Designing a minibinder against ThiS

How does a helical binder cover the greasy side chains of a beta sheet while satisfying the amides and charges beside them? That is the problem posed by this site on ThiS, a thiamine biosynthesis protein from Candidatus Cloacimonadota.

Here is the target: MRGYLLIMINNNEIFWEKGLTVEKLLRENNFLIHLSIVKINGQLINKKSFATQIISDSDDIKIVHLVAGG

And here is our starting binder, 90 residues long: MSEKELKNLREVLEDVIADFDDPKVERAIDRLYDAIKRGAPLREIVRHLREFKKAVGDRLAFLEVVGIVQLVLPDHYDELKEIGKAIMAE

In silico complex, binder last:
């Protein structure tokens, strides 16, 4: 019964856990860090902050994941 | 956009171009930022994106800026996605 909190990412629900960082969120959802643009509650998040930016269970998160052609 | 959101946009755009130390790249970002701040029509935003791509010459930096603009102009998200791809193909 624990860890049921969900957050919205691009209109999709994603599992939330205490201590979730932007970096962990991206990795768990198969987003490449260097190809991701992240906005939380209207604020763009610098890539240098991805490892330390904590996500709250009520945050509104938008992500653009760039597809680099091979 | 609020003043806080505009300051945040400016900071992120500056971070993208930080390593390019080129006045032409800086001017293109300044023009893009100013157009977004004014609420300029999409055709003007696209013109500035094209100018930025020409100035910066770096594929990843260009795609990052397109992605940033998609997030701050969500009403144009799908159009900007296709426009970014079209400019990359030129």
């Amino acid at each position: 019964m624990r860890g049921y909190l969900l957050i919205m990412i691009n209109n999709n629900e994603i599992f939330w856990e205490k201590g979730l960082t932007v970096e962990k969120l991206l990795r768990e959802n198969n987003f490449l860090i260097h190809l991701s643009i992240v906005k939380i509650n209207g604020q763009l998040i610098n890539k240098k902050s991805f490892a330390t930016q904590i996500i709250s269970d009520s945050d509104d998160i938008k992500i653009v994941h760039l597809v680099a052609g091979g | 956009m609020s003043e806080k959101e505009l300051k945040n946009l400016r900071e992120v755009l500056e971070d993208v171009i930080a390593d390019f130390d080129d006045p032409k790249v800086e001017r293109a970002i300044d023009r893009l930022y100013d157009a977004i701040k004014r609420g300029a029509p999409l055709r003007e935003i696209v013109r500035h994106l094209r100018e930025f791509k020409k100035a910066v010459g770096d594929r990843l930096a260009f795609l990052e800026v397109v992605g940033i603009v998609q997030l701050v102009l969500p009403d144009h998200y799908d159009e900007l996605k296709e426009i970014g791809k079209a400019i990359m193909a030129e």

Every structure and every shift in binding we discuss comes from computation, with nothing measured. Each trial edits the binder and is compared with the current lead, which begins as the starting design.

Trial 1. We begin with N to Q at position 8, L to D at position 9 and L to W at position 71. The binder's N8 hydrogen-bonds to the backbone of target L44, a residue its L9 grazes, while its L71 nestles among target I37, K39, L44, K62 and V64. The variant is far inferior by the score. No reliable pose emerges; tryptophan may be too bulky, though any of the edits could contribute.

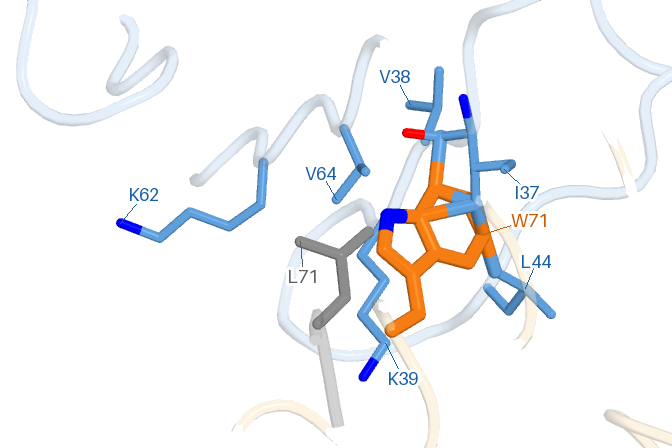
L to W at position 71, with the old side chain gray, the new one orange, and target residues including I37, K39 and L44 blue. Here and below, any dashes link polar atoms that lie close in one sampled model; the text goes by what most predictions agree on, which may be fewer bonds.

Trial 2. Next come V to L at position 12, I to V at position 36 and D to S at position 58. Only the binder's V12 has a steady partner, target L44. By the score, this is much inferior. The binder cannot be placed confidently, so contacts offer no explanation.

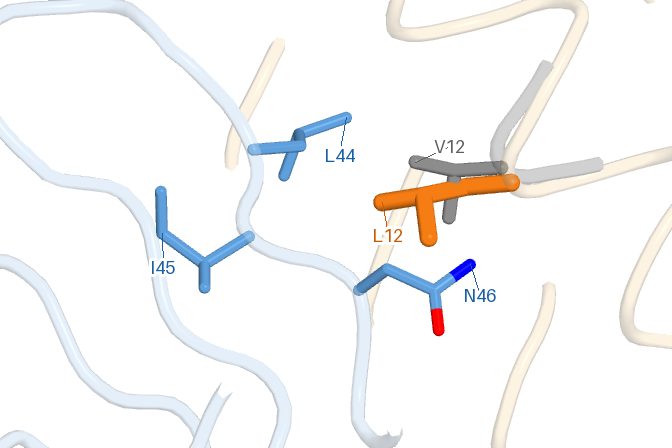
V to L at position 12, beside target L44, I45 and N46.

Trial 3. Now take D to Y at position 15, L to I at position 63 and E to F at position 64. The old residues respectively brush target N46, lean on target L66 and form a salt bridge with target K47. The result is far inferior, its placement uncertain. Phenylalanine cannot keep that charge pair, which is one plausible cost.

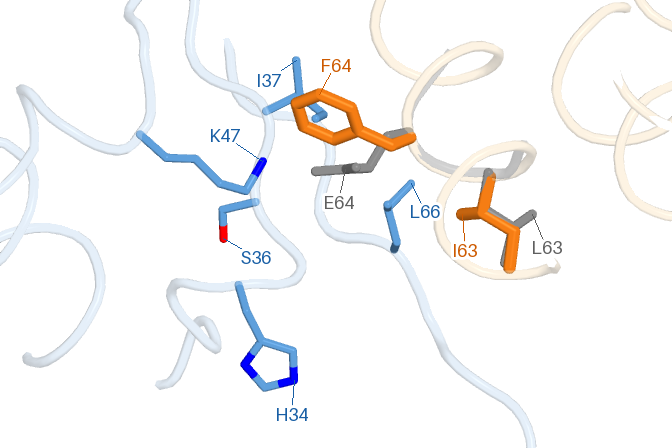
E to F at position 64 and L to I at position 63, overlaid on the earlier pose near target I37, K47 and L66.

Trial 4. The edits are E to D at positions 5 and 64, and N to D at position 8. The binder's E5 and N8 lie by target Q43, and its E64 reaches target I37 and K47. This proves greatly inferior, with no dependable pose. Aspartate preserves glutamate's charge but may lack its reach, and at position 8 it removes a hydrogen-bond donor.

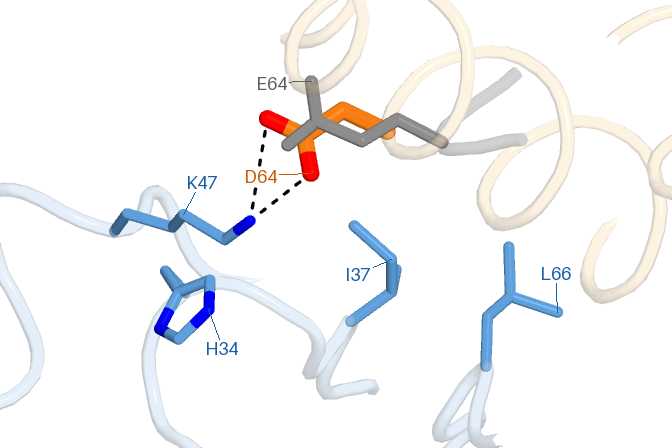
E to D at position 64, near target I37 and K47.

Trial 5. Consider E to D at position 5, N to I at position 8 and L to T at position 71. The first two sites face target Q43, and the third sits against target I37 and V64. The score rates it far inferior. No convincing complex forms, perhaps because both an amide and some hydrophobic bulk are gone.

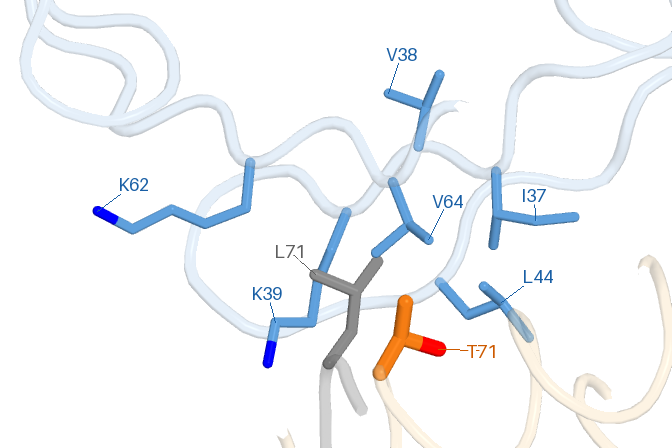
L to T at position 71, among target I37, K39 and V64.

Trial 6. Here we have N to Q at position 8, V to L at position 12 and R to P at position 59. The binder's N8 and V12 meet target L44, while its R59 has no steady partner. The variant is far inferior, and its pose is unresolved. Longer side chains might crowd the target loop, or proline might disturb the binder's helix 4.

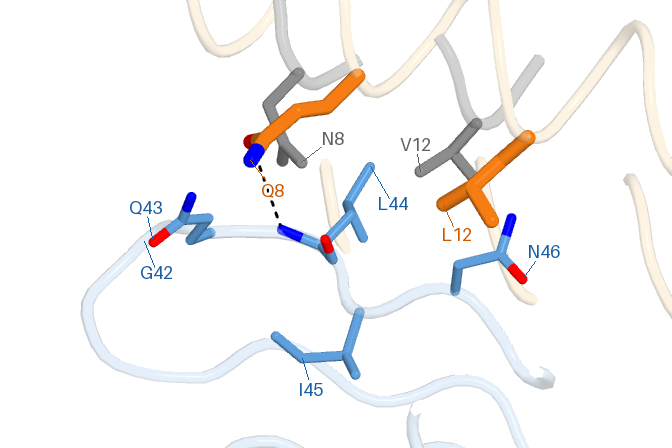
N to Q at position 8 and V to L at position 12, along target Q43 and L44.

Trial 7. V to L at position 12 now accompanies R to D at position 59 and Y to P at position 77. The old valine touches target L44, the arginine nothing consistently, and the tyrosine target V64. This is inferior by the score. The binder's L12 still meets target L44, but its N8 loses its packing and its P77 only skims target M8. Proline may strain helix 5, offsetting new contacts with target Y4 and N46.

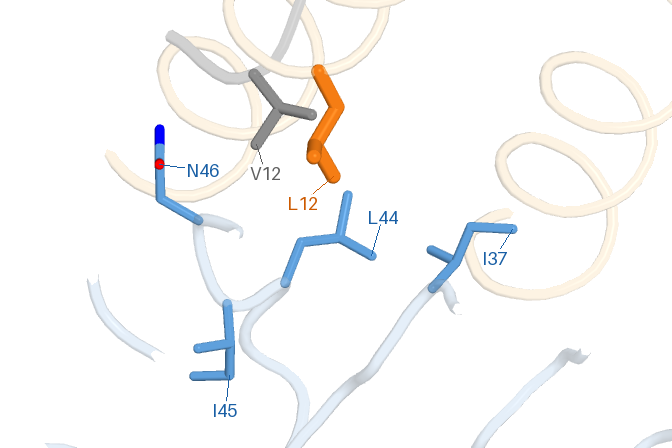
V to L at position 12, near target I37, L44 and N46.

Trial 8. What about just N to Q at position 8 and V to L at position 12, both against target L44? The pair is far inferior, without a trustworthy pose. So the drop in trial 6 does not require proline, and helix 1 may lack room for both longer side chains together.

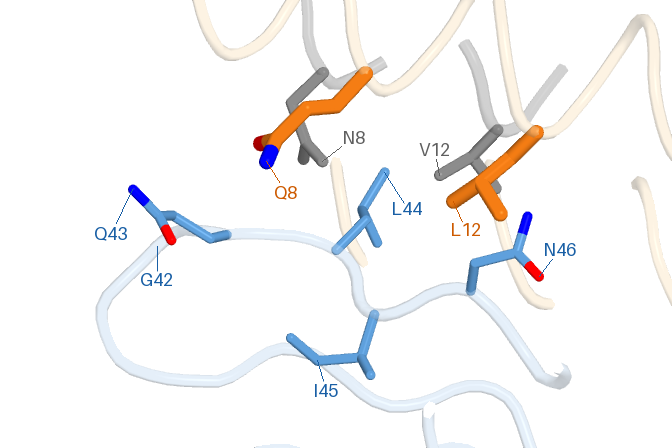
N to Q at position 8 and V to L at position 12, facing target G42 through N46.

Trial 9. We turn to E to V at position 5, L to V at position 63 and G to Y at position 67. The glutamate grazes target Q43, the leucine rests on target L66, and the glycine lightly meets target I37, V64 and L66. By the score, the result is greatly inferior. Its position is uncertain; a ring replacing glycine could hold helix 4 off the sheet.

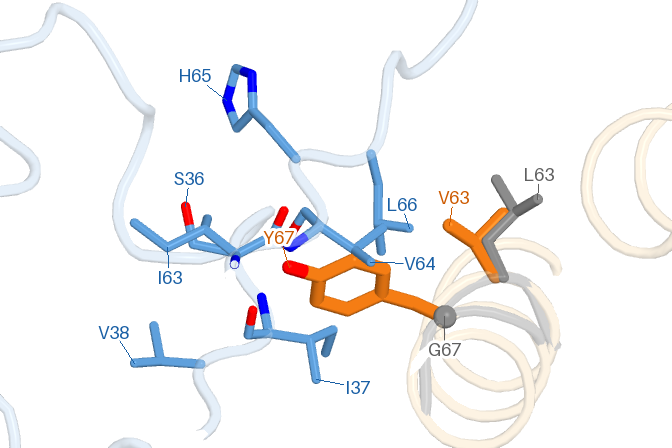
G to Y at position 67 and L to V at position 63, overlaid on the earlier pose by target I37, V64 and L66.

Trial 10. E to L at position 5 comes with L to K at position 71, altering a glancing contact with target G42 and Q43 and a close fit around target I37 and L44. The variant is far inferior, with no credible pose. Lysine would probably bury a charge near target K39 and K62, both already positive.

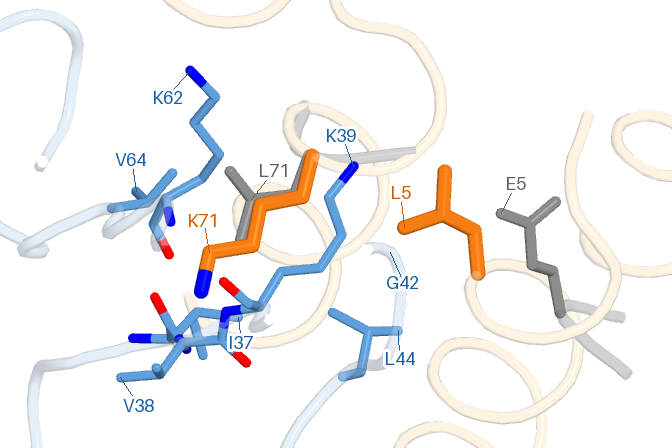
L to K at position 71 and E to L at position 5, overlaid on the earlier pose near target K39, G42 and K62.

Trial 11. Next are Q to M at position 70 and Y to A at position 77. The glutamine brushes target V64, and the tyrosine presses against it. This pair is superior by the score and becomes the current lead. The binder's M70 lies against target L6 and M8, and its A77 just reaches the latter. Its N8 now hydrogen-bonds to target Q43 instead of the L44 backbone, and its L9 settles on target L44. Methionine plausibly suits the nonpolar strand, with alanine making room, but we cannot separate their effects.

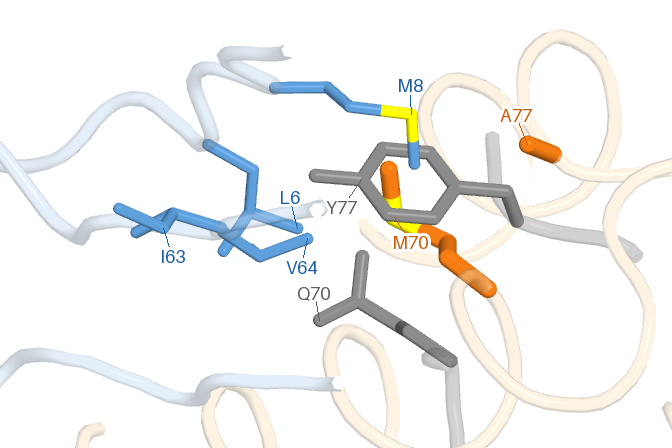
Q to M at position 70 and Y to A at position 77, by target L6, M8 and V64.

Trial 12. Now come L to W at position 60, E to V at position 64 and V to Y at position 66. Their old target partners are, respectively, Y4, I37 with K47, and L6. The score places this as inferior. Tryptophan adds target L35, L66 and A68, and tyrosine keeps target L6, but the salt bridge disappears, possibly outweighing the added packing.

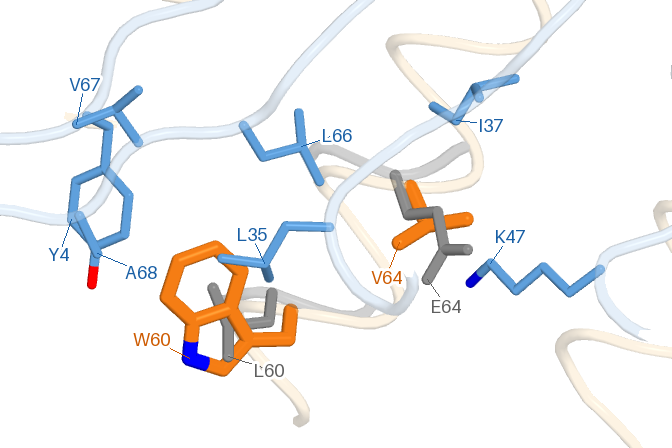
L to W at position 60 and E to V at position 64, near target Y4, L35 and K47.

Trial 13. Take L to T at position 71 and A to V at position 77. The leucine spans target I37, V38, K39, L44, K62 and V64, while the alanine grazes target M8. The variant is inferior. Valine gains packing with target M8, and threonine keeps the backbone hydrogen bond to target K39 but packs only against that residue and target L44. It probably underfills the site.

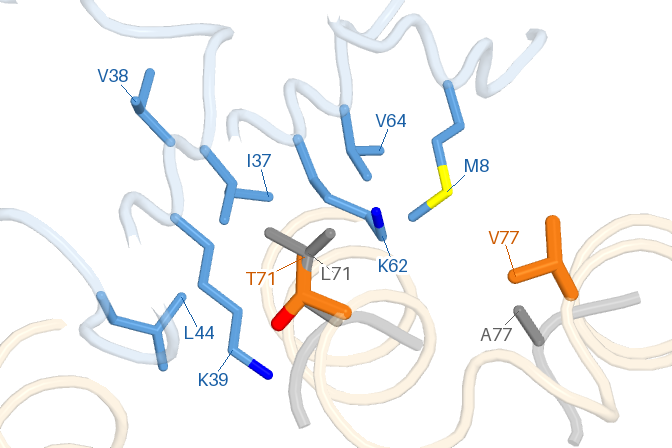
L to T at position 71 and A to V at position 77, among target M8, K39 and L44.

Trial 14. N to H at position 8 joins G to L at position 67. The asparagine hydrogen-bonds to target Q43, and the glycine skims target I37 and V64. This is much inferior by the score. No pose is dependable; leucine may wedge the surfaces apart, although histidine could also contribute.

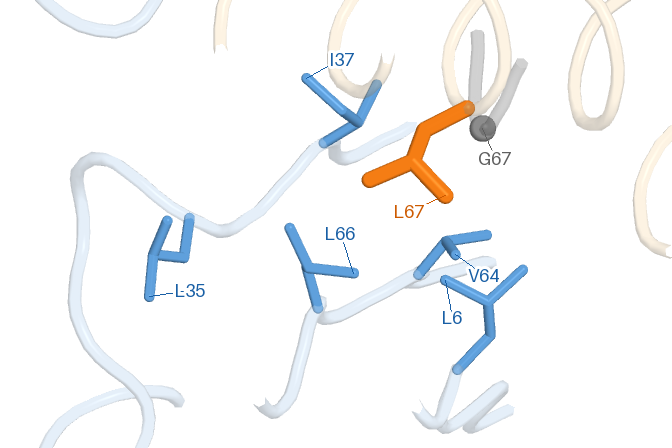
G to L at position 67, opposite target I37, V64 and L66.

Trial 15. The edits are G to R at position 67 and A to F at position 77, where the old residues lightly touch target I37 and V64, and target M8, respectively. The outcome is far inferior, with the binder's placement unresolved. Both edits add bulk, so crowding is a reasonable guess.

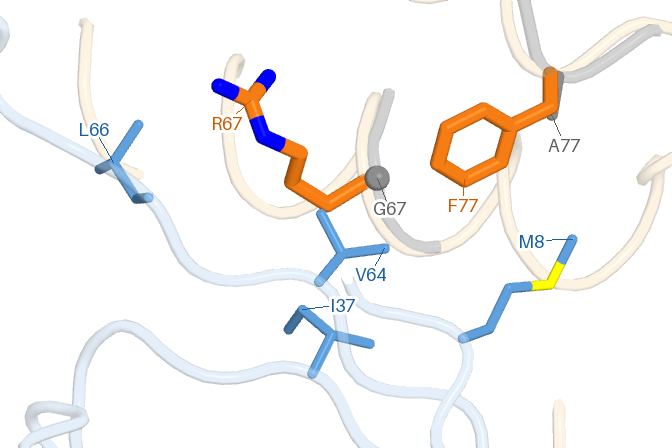
G to R at position 67 and A to F at position 77, near target M8, I37 and V64.

Trial 16. Here are L to G at position 63, V to A at position 72 and M to A at position 88. The leucine contacts target Y4, L6 and L66, the valine target L44, and the methionine nothing steadily. By the score this is superior, and all three edits enter the current lead. The binder's G63 and A72 give up packing, its A88 grazes target R2 and G3, and its R59 now rests on target R2. Smaller side chains may let the binder settle differently, but the contacts do not clearly explain the gain.

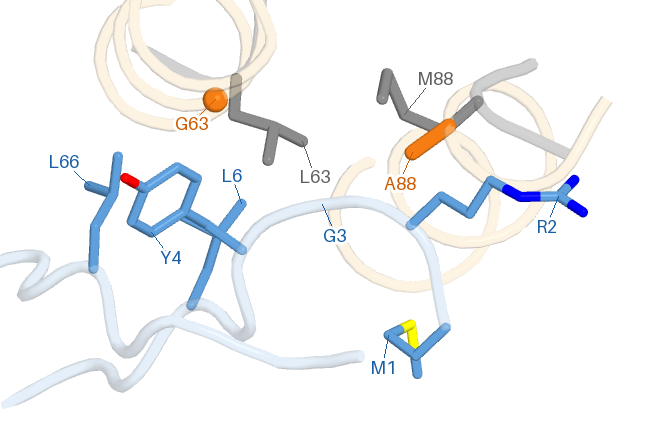
L to G at position 63 and M to A at position 88, by target R2, Y4 and L6.

Trial 17. Consider R to A at position 59 and A to Q at position 77. The arginine lies against target R2, and the alanine brushes target M8. The score is essentially level, so the current lead stays. The binder's A59 meets target Y4 and its Q77 packs against target M8, perhaps compensating for the lost arginine contact.

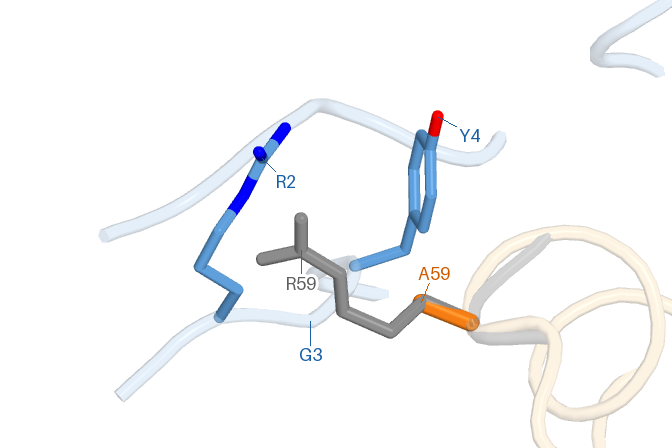
R to A at position 59, beside target R2, G3 and Y4.

Trial 18. We have K to E at position 4, E to N at position 64 and A to G at position 77. The old residues respectively lean on target Q43, pair with target K47 and graze target M8. The variant is far inferior by the score. The binder's N64 hydrogen-bonds to the backbone of target H34 and meets target I37, but the salt bridge is gone. Contacts with target Q43 fade and the binder's M70 leaves target L6, so several losses probably add up.

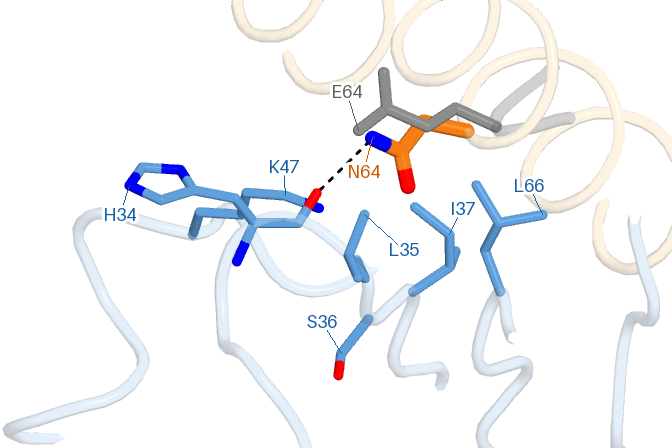
E to N at position 64, near target H34, I37 and K47.

The best design is that of trial 16, which also carries the edits of trial 11. It is far superior to the start by the score, and its interface is predicted with confidence.

Its sequence is: MSEKELKNLREVLEDVIADFDDPKVERAIDRLYDAIKRGAPLREIVRHLREFKKAVGDRLAFGEVVGIVMLALPDHADELKEIGKAIAAE

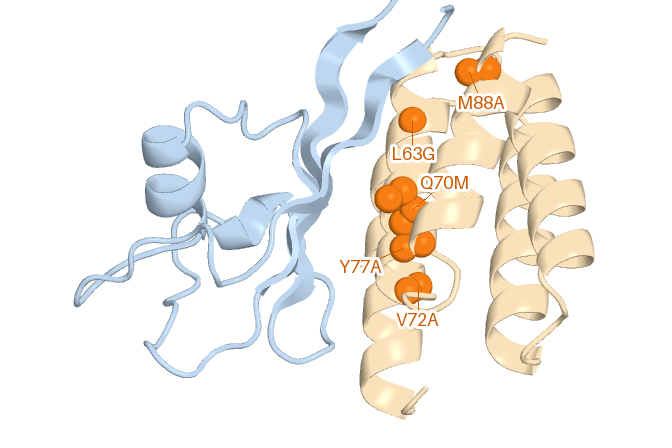
The final complex, with the target pale blue, the binder pale orange and side chains that differ from the start as orange spheres.

So what does this target want? The predictions favor a nonpolar face on the binder's helix 4: leucine at position 71 among target I37, K39, L44 and V64, isoleucine at 68 on target I37, valine at 66 and methionine at 70 on target L6, and leucine at 60 on target Y4. They favor glycine at 67 and, as a group, small residues at 63, 72 and 88. Alanine suits position 77 alongside that methionine, though glutamine appears tolerable.

Around this core, they favor glutamate at 64 for target K47, asparagine at 8 for target Q43, and leucine at 9 with valine at 12 for target L44. Because the edits come in groups, these preferences remain inferences. For better predicted binding, avoid bulk at 67, polar or oversized residues at 71, replacing the glutamate at 64, and lengthening the side chains at 8 and 12 together.